Target, ribonuclease P protein component 2 from Halovivax: MKHLPKHLRPRWRYLSVGLETPPGESVARRSFQRECWYAAQNLLGDPGSAAADLTVVAFEFGGSDGGTSGSTEETGAKGEFGEALVRVRRGETDPARAALACIDSIDDVPVGVHVRGVSGTIRAARNSFLELA

Starting design, a 91-residue minibinder: DERRAIRIALQILRALIALLRRAGGDDDTVEELRREAIEAIRNRDEDGFDEVLETIFELISESEDYFFFQRRFEELYEVLVKYAEEYWRRS

The site combines nonpolar target residues, including Leu43, Ala98, Ala101 and Cys102, with charged ones such as Glu20, Asp94 and Arg97. The binder meets them with helices 1 and 4. All structures and outcomes here are computed rather than measured, with each substitution judged by its predicted interface. Every design is made from the reference, the best binder so far, and compared with it.

The first design has leucine in place of Ile8, which rests against target Leu43, and tyrosine in place of Leu76, which meets target Ala101. Predicted affinity for the target: worsened. No reliable binding pose emerges. Tyrosine may be too bulky here, though either substitution could be responsible.

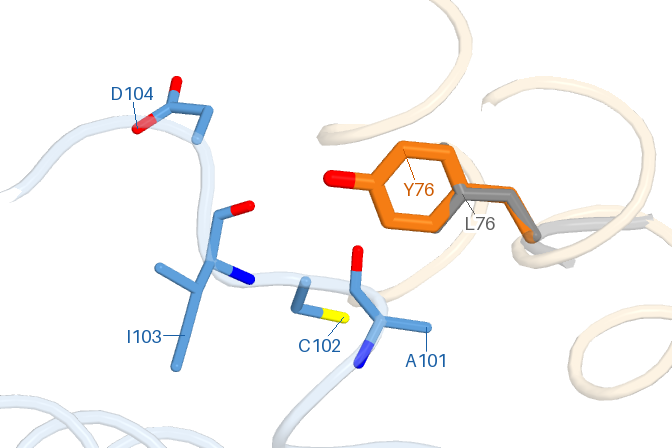
Tyrosine in place of Leu76, overlaid on the reference pose near target Ala101, with the old side chain gray, the new one orange and the target blue. Only one of the repeated predictions is pictured each time, with dashes for its possible hydrogen bonds; the text goes by what most predictions agree on, which may be fewer bonds.

Next come glutamate in place of Leu76, next to target Ala101, and methionine in place of Glu78, which forms a salt bridge with target Arg97. This form is predicted to perform worse than the reference. Its placement is uncertain, plausibly because a charge enters a nonpolar contact while a charge pair is removed.

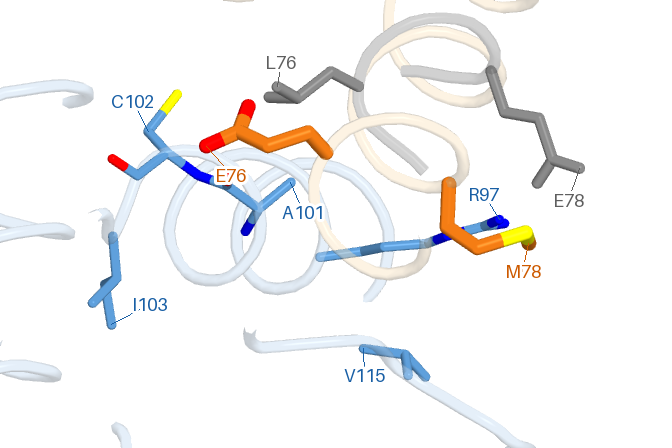
Glu76 and Met78 of the binder, overlaid on the reference pose near target Arg97 and Ala101.

Aspartate in place of Glu54 shortens a helix 3 side chain that has no consistent target contact. Affinity is estimated to be lower than the reference's. The complex is not confidently modelled, and the contacts do not explain why.

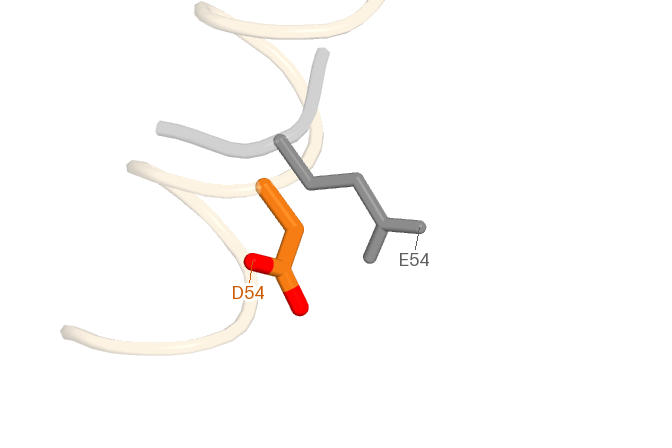
Aspartate in place of Glu54, with no target residue close enough to draw.

Tyrosine in place of Arg7 is paired with phenylalanine in place of Arg22. The first arginine hydrogen-bonds to the backbone of target Leu43, and the second grazes target Asp104 and Pro110. If tested, this design is expected to come out behind the reference. It has no dependable pose; aromatic rings may be poor replacements for these flexible, charged side chains.

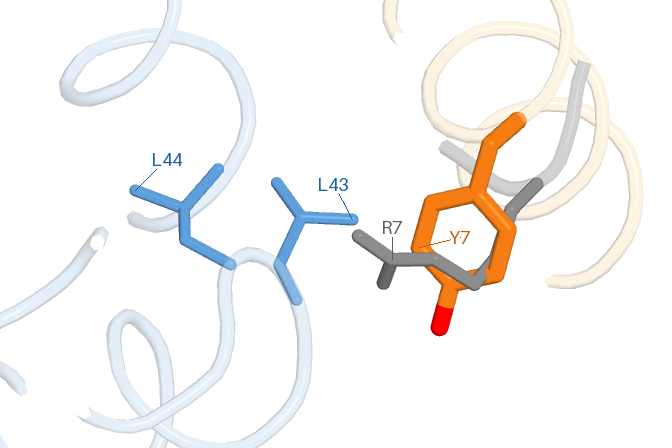
Tyrosine in place of Arg7, beside target Leu43 and Leu44.

Leucine in place of Ile8, tyrosine in place of Glu75 and histidine in place of Lys82 alter, respectively, a contact with target Leu43 and salt bridges to target Arg97 and Asp94. Of the two designs, the better predicted binder is the reference. The variant cannot be placed reliably, perhaps because it gives up both charge pairs.

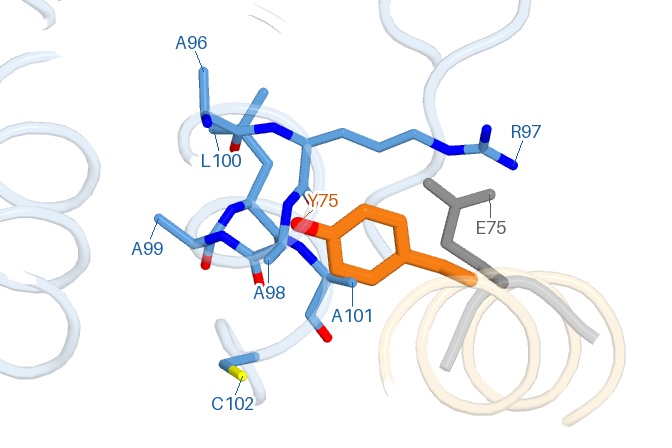
Tyrosine in place of Glu75, overlaid on the reference pose near target Arg97 and Ala101.

Arginine in place of Ala18 lengthens a side chain with no steady hold on the target. Predicted affinity: about the same. The arginine hydrogen-bonds to the backbone of target Cys102 and pairs with target Asp104, while binder Arg72 gains a bond to the backbone of target Val113. The cost of ordering and desolvating arginine may offset these gains. The reference is unchanged.

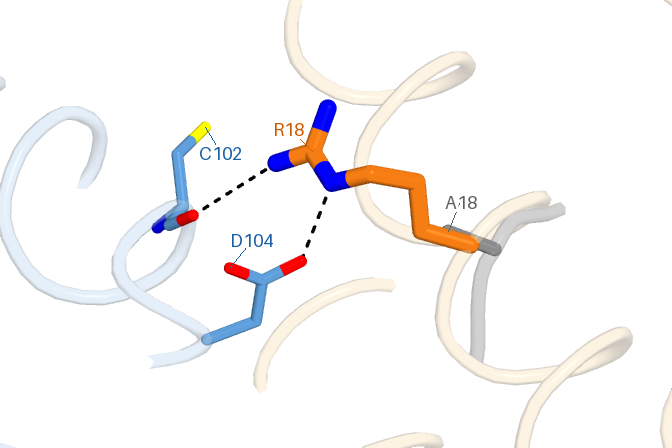
Arginine in place of Ala18, with target Cys102 and Asp104.

Tryptophan in place of Phe68, which lies against target Glu20 and Gly112, comes with glycine in place of Val79, which touches target Arg97 and Ala98. Against the target, this form is modelled as performing worse than the reference. Its pose is unresolved. Glycine probably removes packing and loosens helix 4, but the larger ring could also contribute.

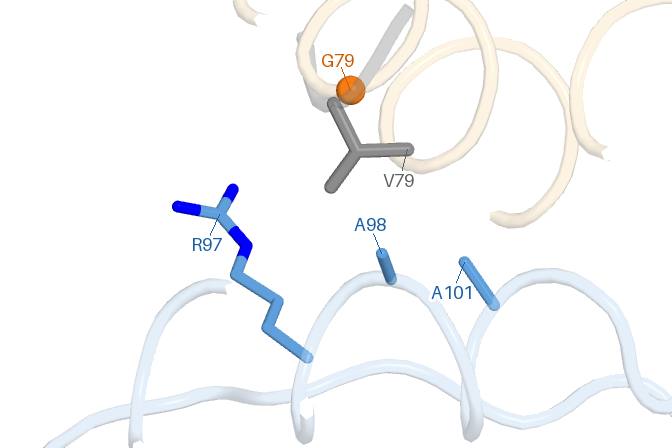
Glycine in place of Val79, overlaid on the reference pose near target Arg97, Ala98 and Ala101.

Another design has asparagine in place of Arg22, at the fringe of target Asp104 and Pro110, and lysine in place of Arg71, which pairs with target Glu20 and leans on target His114. Its estimated affinity is lower than the reference's, with no trustworthy pose. Lysine keeps the charge but may lack the reach and flat packing surface of arginine.

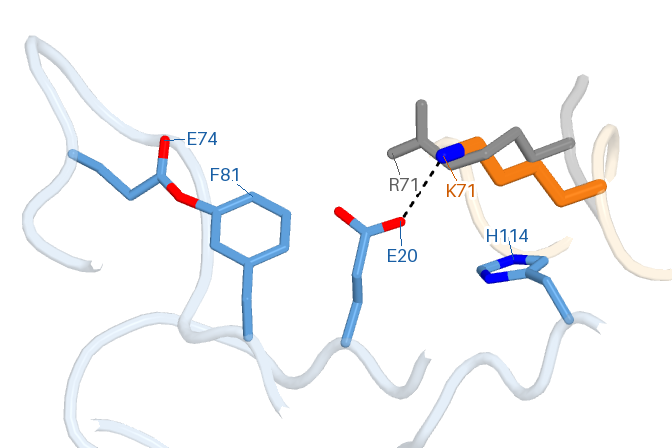
Lysine in place of Arg71, near target Glu20 and His114.

Alanine in place of Glu78 removes a salt bridge to target Arg97, while isoleucine in place of Val79 enlarges a side chain against target Arg97 and Ala98. In a test, this design would be expected to trail the reference. Its contacts are uncertain; lost charge, crowding or both could account for the result.

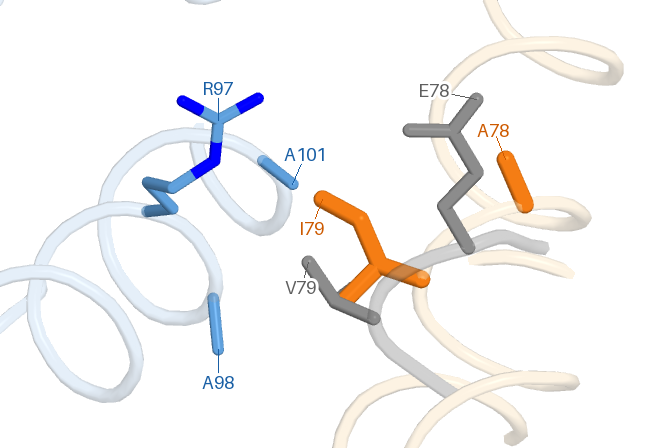
Ala78 and Ile79 of the binder, near target Arg97 and Ala98.

Phenylalanine in place of Arg7, methionine in place of Arg71 and leucine in place of Glu78 replace the polar partners of the target's Leu43 backbone, Glu20 and Arg97. Between this variant and the reference, the prediction favors the reference. No clear pose forms, probably because nonpolar side chains cannot supply the same hydrogen bonds and salt bridges.

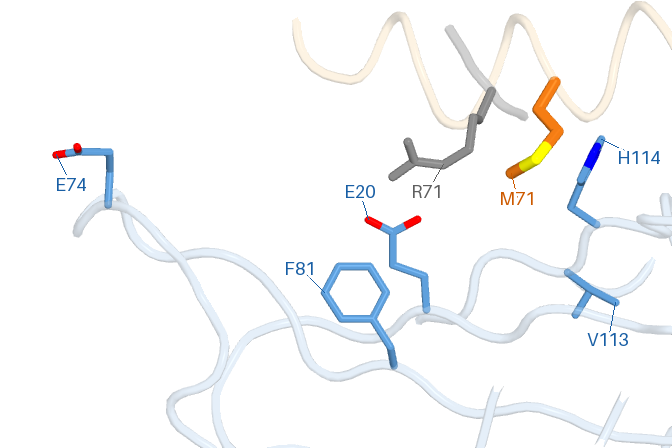
Methionine in place of Arg71, near target Glu20, Phe81 and His114.

Leucine in place of Arg22 changes only the residue that brushes target Asp104 and Pro110. Computed affinity: worsened. The binder is no longer placed with confidence. As with phenylalanine and asparagine here, a positive charge is lost, so attraction to target Asp104 may matter more than the light contact suggests.

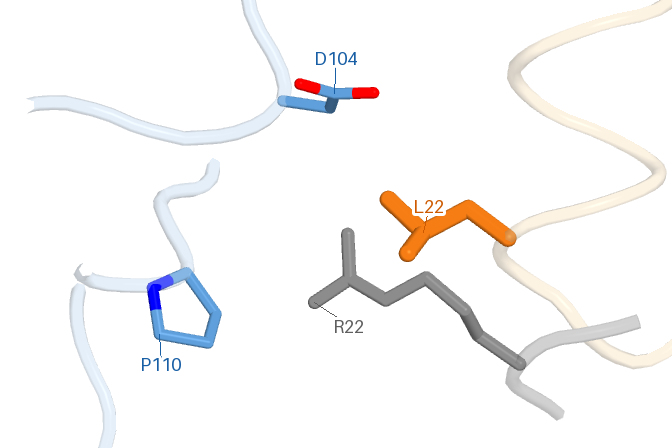
Leucine in place of Arg22, with target Asp104 and Pro110.

Glutamine in place of Arg72 accompanies tryptophan in place of Tyr83. The arginine bonds to the target backbone at Ala101 and Ile103 and touches Gly112; the tyrosine skims target Asp94, Pro95 and Ala98. This form is predicted to fare worse than the reference. Without a reliable pose, the contacts cannot show which substitution is responsible.

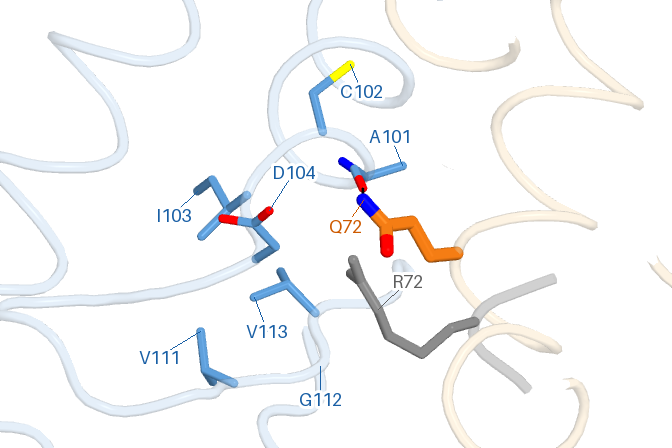
Glutamine in place of Arg72, near target Ala101, Ile103 and Gly112.

Proline in place of Arg71, the partner of target Glu20 and His114, now joins glutamine in place of the backbone-binding Arg72. Affinity is estimated to fall below the reference's. The pose is uncertain, and proline likely disrupts helix 4 as well as removing a salt bridge.

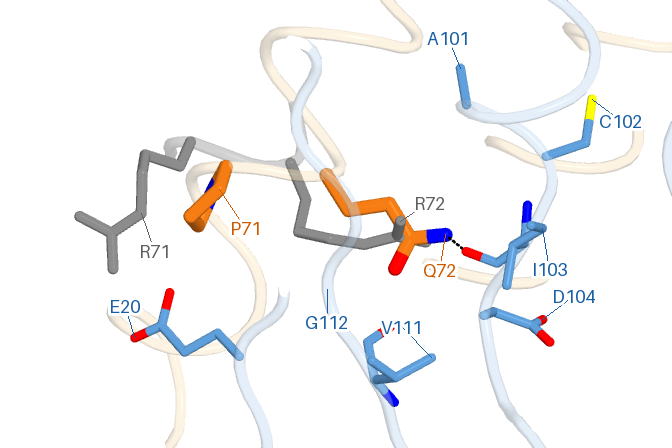
Pro71 and Gln72 of the binder, near target Glu20, Ala101 and Ile103.

The next design combines arginine in place of Ala18, histidine in place of Phe68 and asparagine in place of Glu78. The alanine has no regular partner, the phenylalanine touches target Glu20 and Gly112, and the glutamate pairs with target Arg97. If tested, it is expected to come out ahead, and it becomes the reference.

Binder Arg18 engages the target's Cys102 backbone and Asp104, His68 hydrogen-bonds to target Glu20, and Asn78 makes no lasting contact. Binder Gln11 gains a bond to the backbone of target Asn42 and Phe67 meets target Val111, while binder Glu75 and Val79 lose some packing. Since Arg18 alone makes little difference, the gain probably depends on the other substitutions or on the combination.

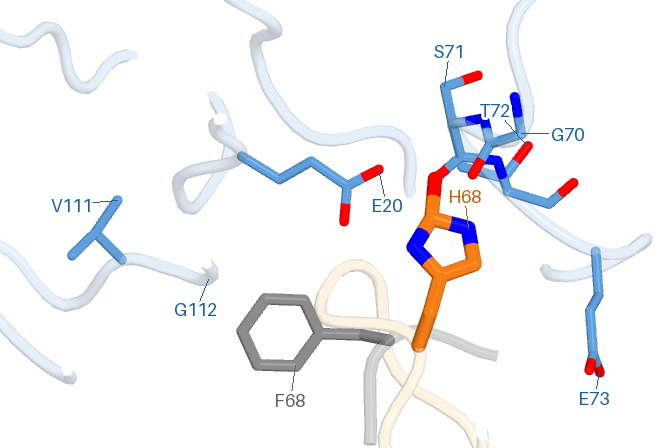
Histidine in place of Phe68, near target Glu20, Val111 and Gly112.

Valine in place of Ile12, which now touches target Cys102, comes with phenylalanine in place of Lys82, which forms a salt bridge with target Asp94. Of the two designs, the better predicted binder is the variant, so both substitutions carry forward. Each new residue packs against the same partner, though the salt bridge is gone. Binder Glu75 regains target Ala101, and Arg18 loses its packing against target Asp104. A better overall fit may outweigh the lost charge pair, but neither substitution is isolated.

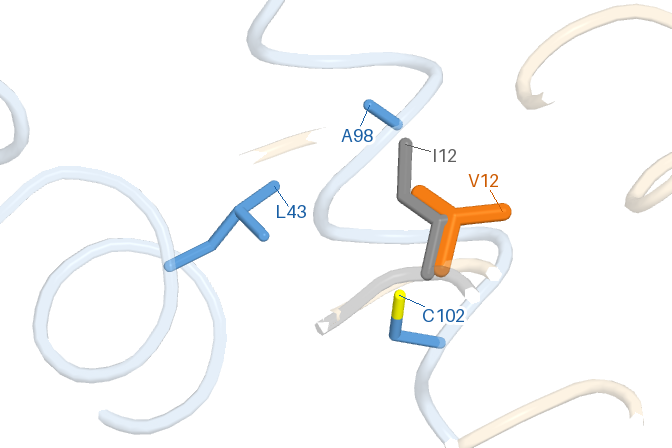
Valine in place of Ile12, with target Leu43, Ala98 and Cys102.

Methionine in place of Phe67 removes a ring lying against target Thr21, Pro22, Pro110 and Val111, and isoleucine in place of Leu76 reshapes the contact with target Ala101. Predicted affinity: greatly worsened. No convincing pose remains. The ring's broad contact may be hard to replace, and a β-branched residue may fit poorly at position 76.

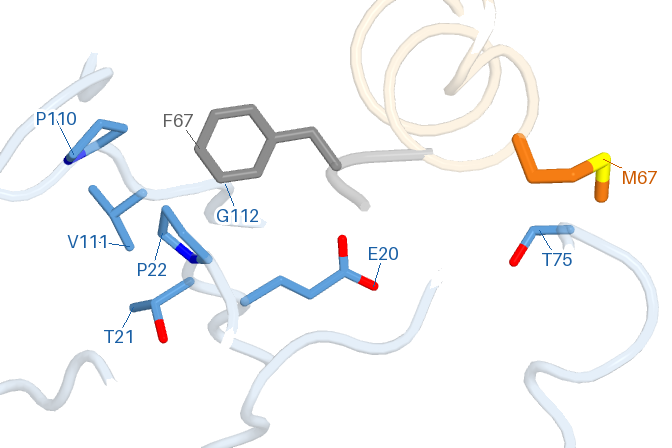
Methionine in place of Phe67, overlaid on the reference pose near target Pro22, Pro110 and Val111.

Tryptophan in place of Tyr83 is now made alone, where tyrosine only skims target Asp94, Pro95 and Ala98. This form is predicted to perform better than the reference and replaces it. The tryptophan settles against target Asp94 and Pro95, suggesting that its larger ring closes a gap. Binder Arg4 also gains a salt bridge to target Glu92, while His68 loses its hydrogen bond to target Glu20.

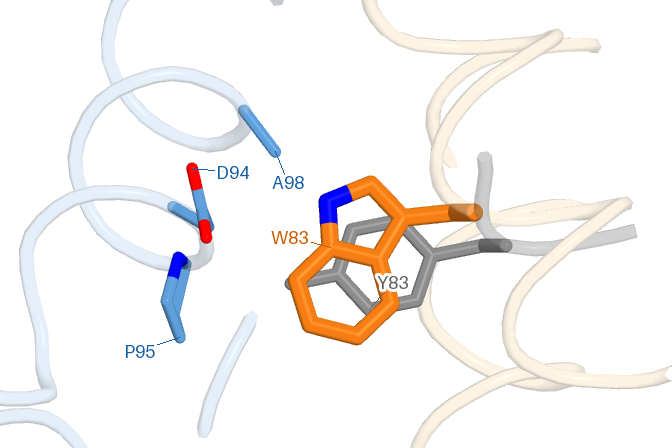
Tryptophan in place of Tyr83, with target Asp94, Pro95 and Ala98.

Glutamine in place of Arg72 is combined with glutamate in place of Asn78. The arginine bonds to the target backbone at Ala101 and Ile103 and now pairs with target Asp104; the asparagine has no stable partner. Affinity is estimated to be higher than the reference's, and both substitutions are kept. Gln72 bonds to the target backbone at Ala101 and Val113 and rests on Gly112, while Glu78 restores the salt bridge to target Arg97. Either could help: glutamine's amide can both donate and accept hydrogen bonds, and glutamate complements the target's charge.

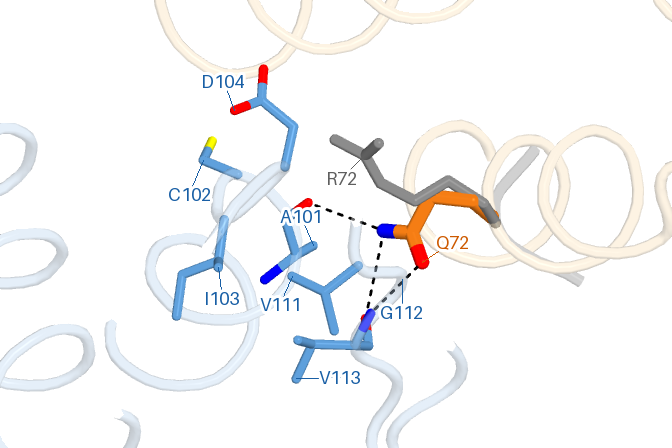
Glutamine in place of Arg72, near target Ala101, Gly112 and Val113.

This design is the best overall, with a confidently modelled interface and far better predicted binding than the start: DERRAIRIALQVLRALIRLLRRAGGDDDTVEELRREAIEAIRNRDEDGFDEVLETIFELISESEDYFHFQRQFEELYEVLVFWAEEYWRRS

It differs from the start by Val12, Arg18, His68, Gln72, Phe82 and Trp83. Gln72 and Trp83 together lower predicted affinity in the starting design, so their value appears to depend on the surrounding sequence.

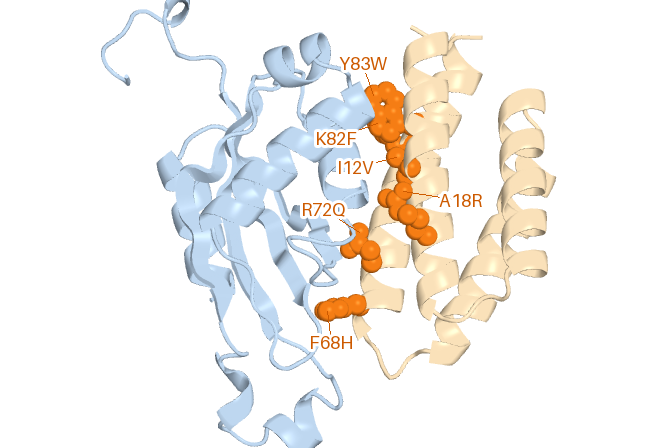
The final complex, with the target pale blue, the binder pale orange and the substituted side chains as orange spheres.

The predictions favor nonpolar packing bordered by matched charges. On binder helix 1, Ile8 and Gln11 cover target Leu43, and small Ala15 meets target Cys102. Arginines suit position 4, opposite target Glu92, and positions 18 and 22, around target Asp104. On helix 4, Leu76 and Val79 cover target Ala101 and Ala98, Arg71 pairs with target Glu20, and Glu75 and Glu78 pair with target Arg97. An amide at 72 suits the target's backbone, while aromatic rings fit at 67, against target Phe81, and at 82 and 83, around target Asp94 and Pro95.

The predictions argue against removing the positive charge at binder position 22 or shortening Glu54. Less certainly, because the evidence comes from combined substitutions, they also disfavor replacing Phe67, Arg71 or Leu76, or putting glycine or proline into helix 4.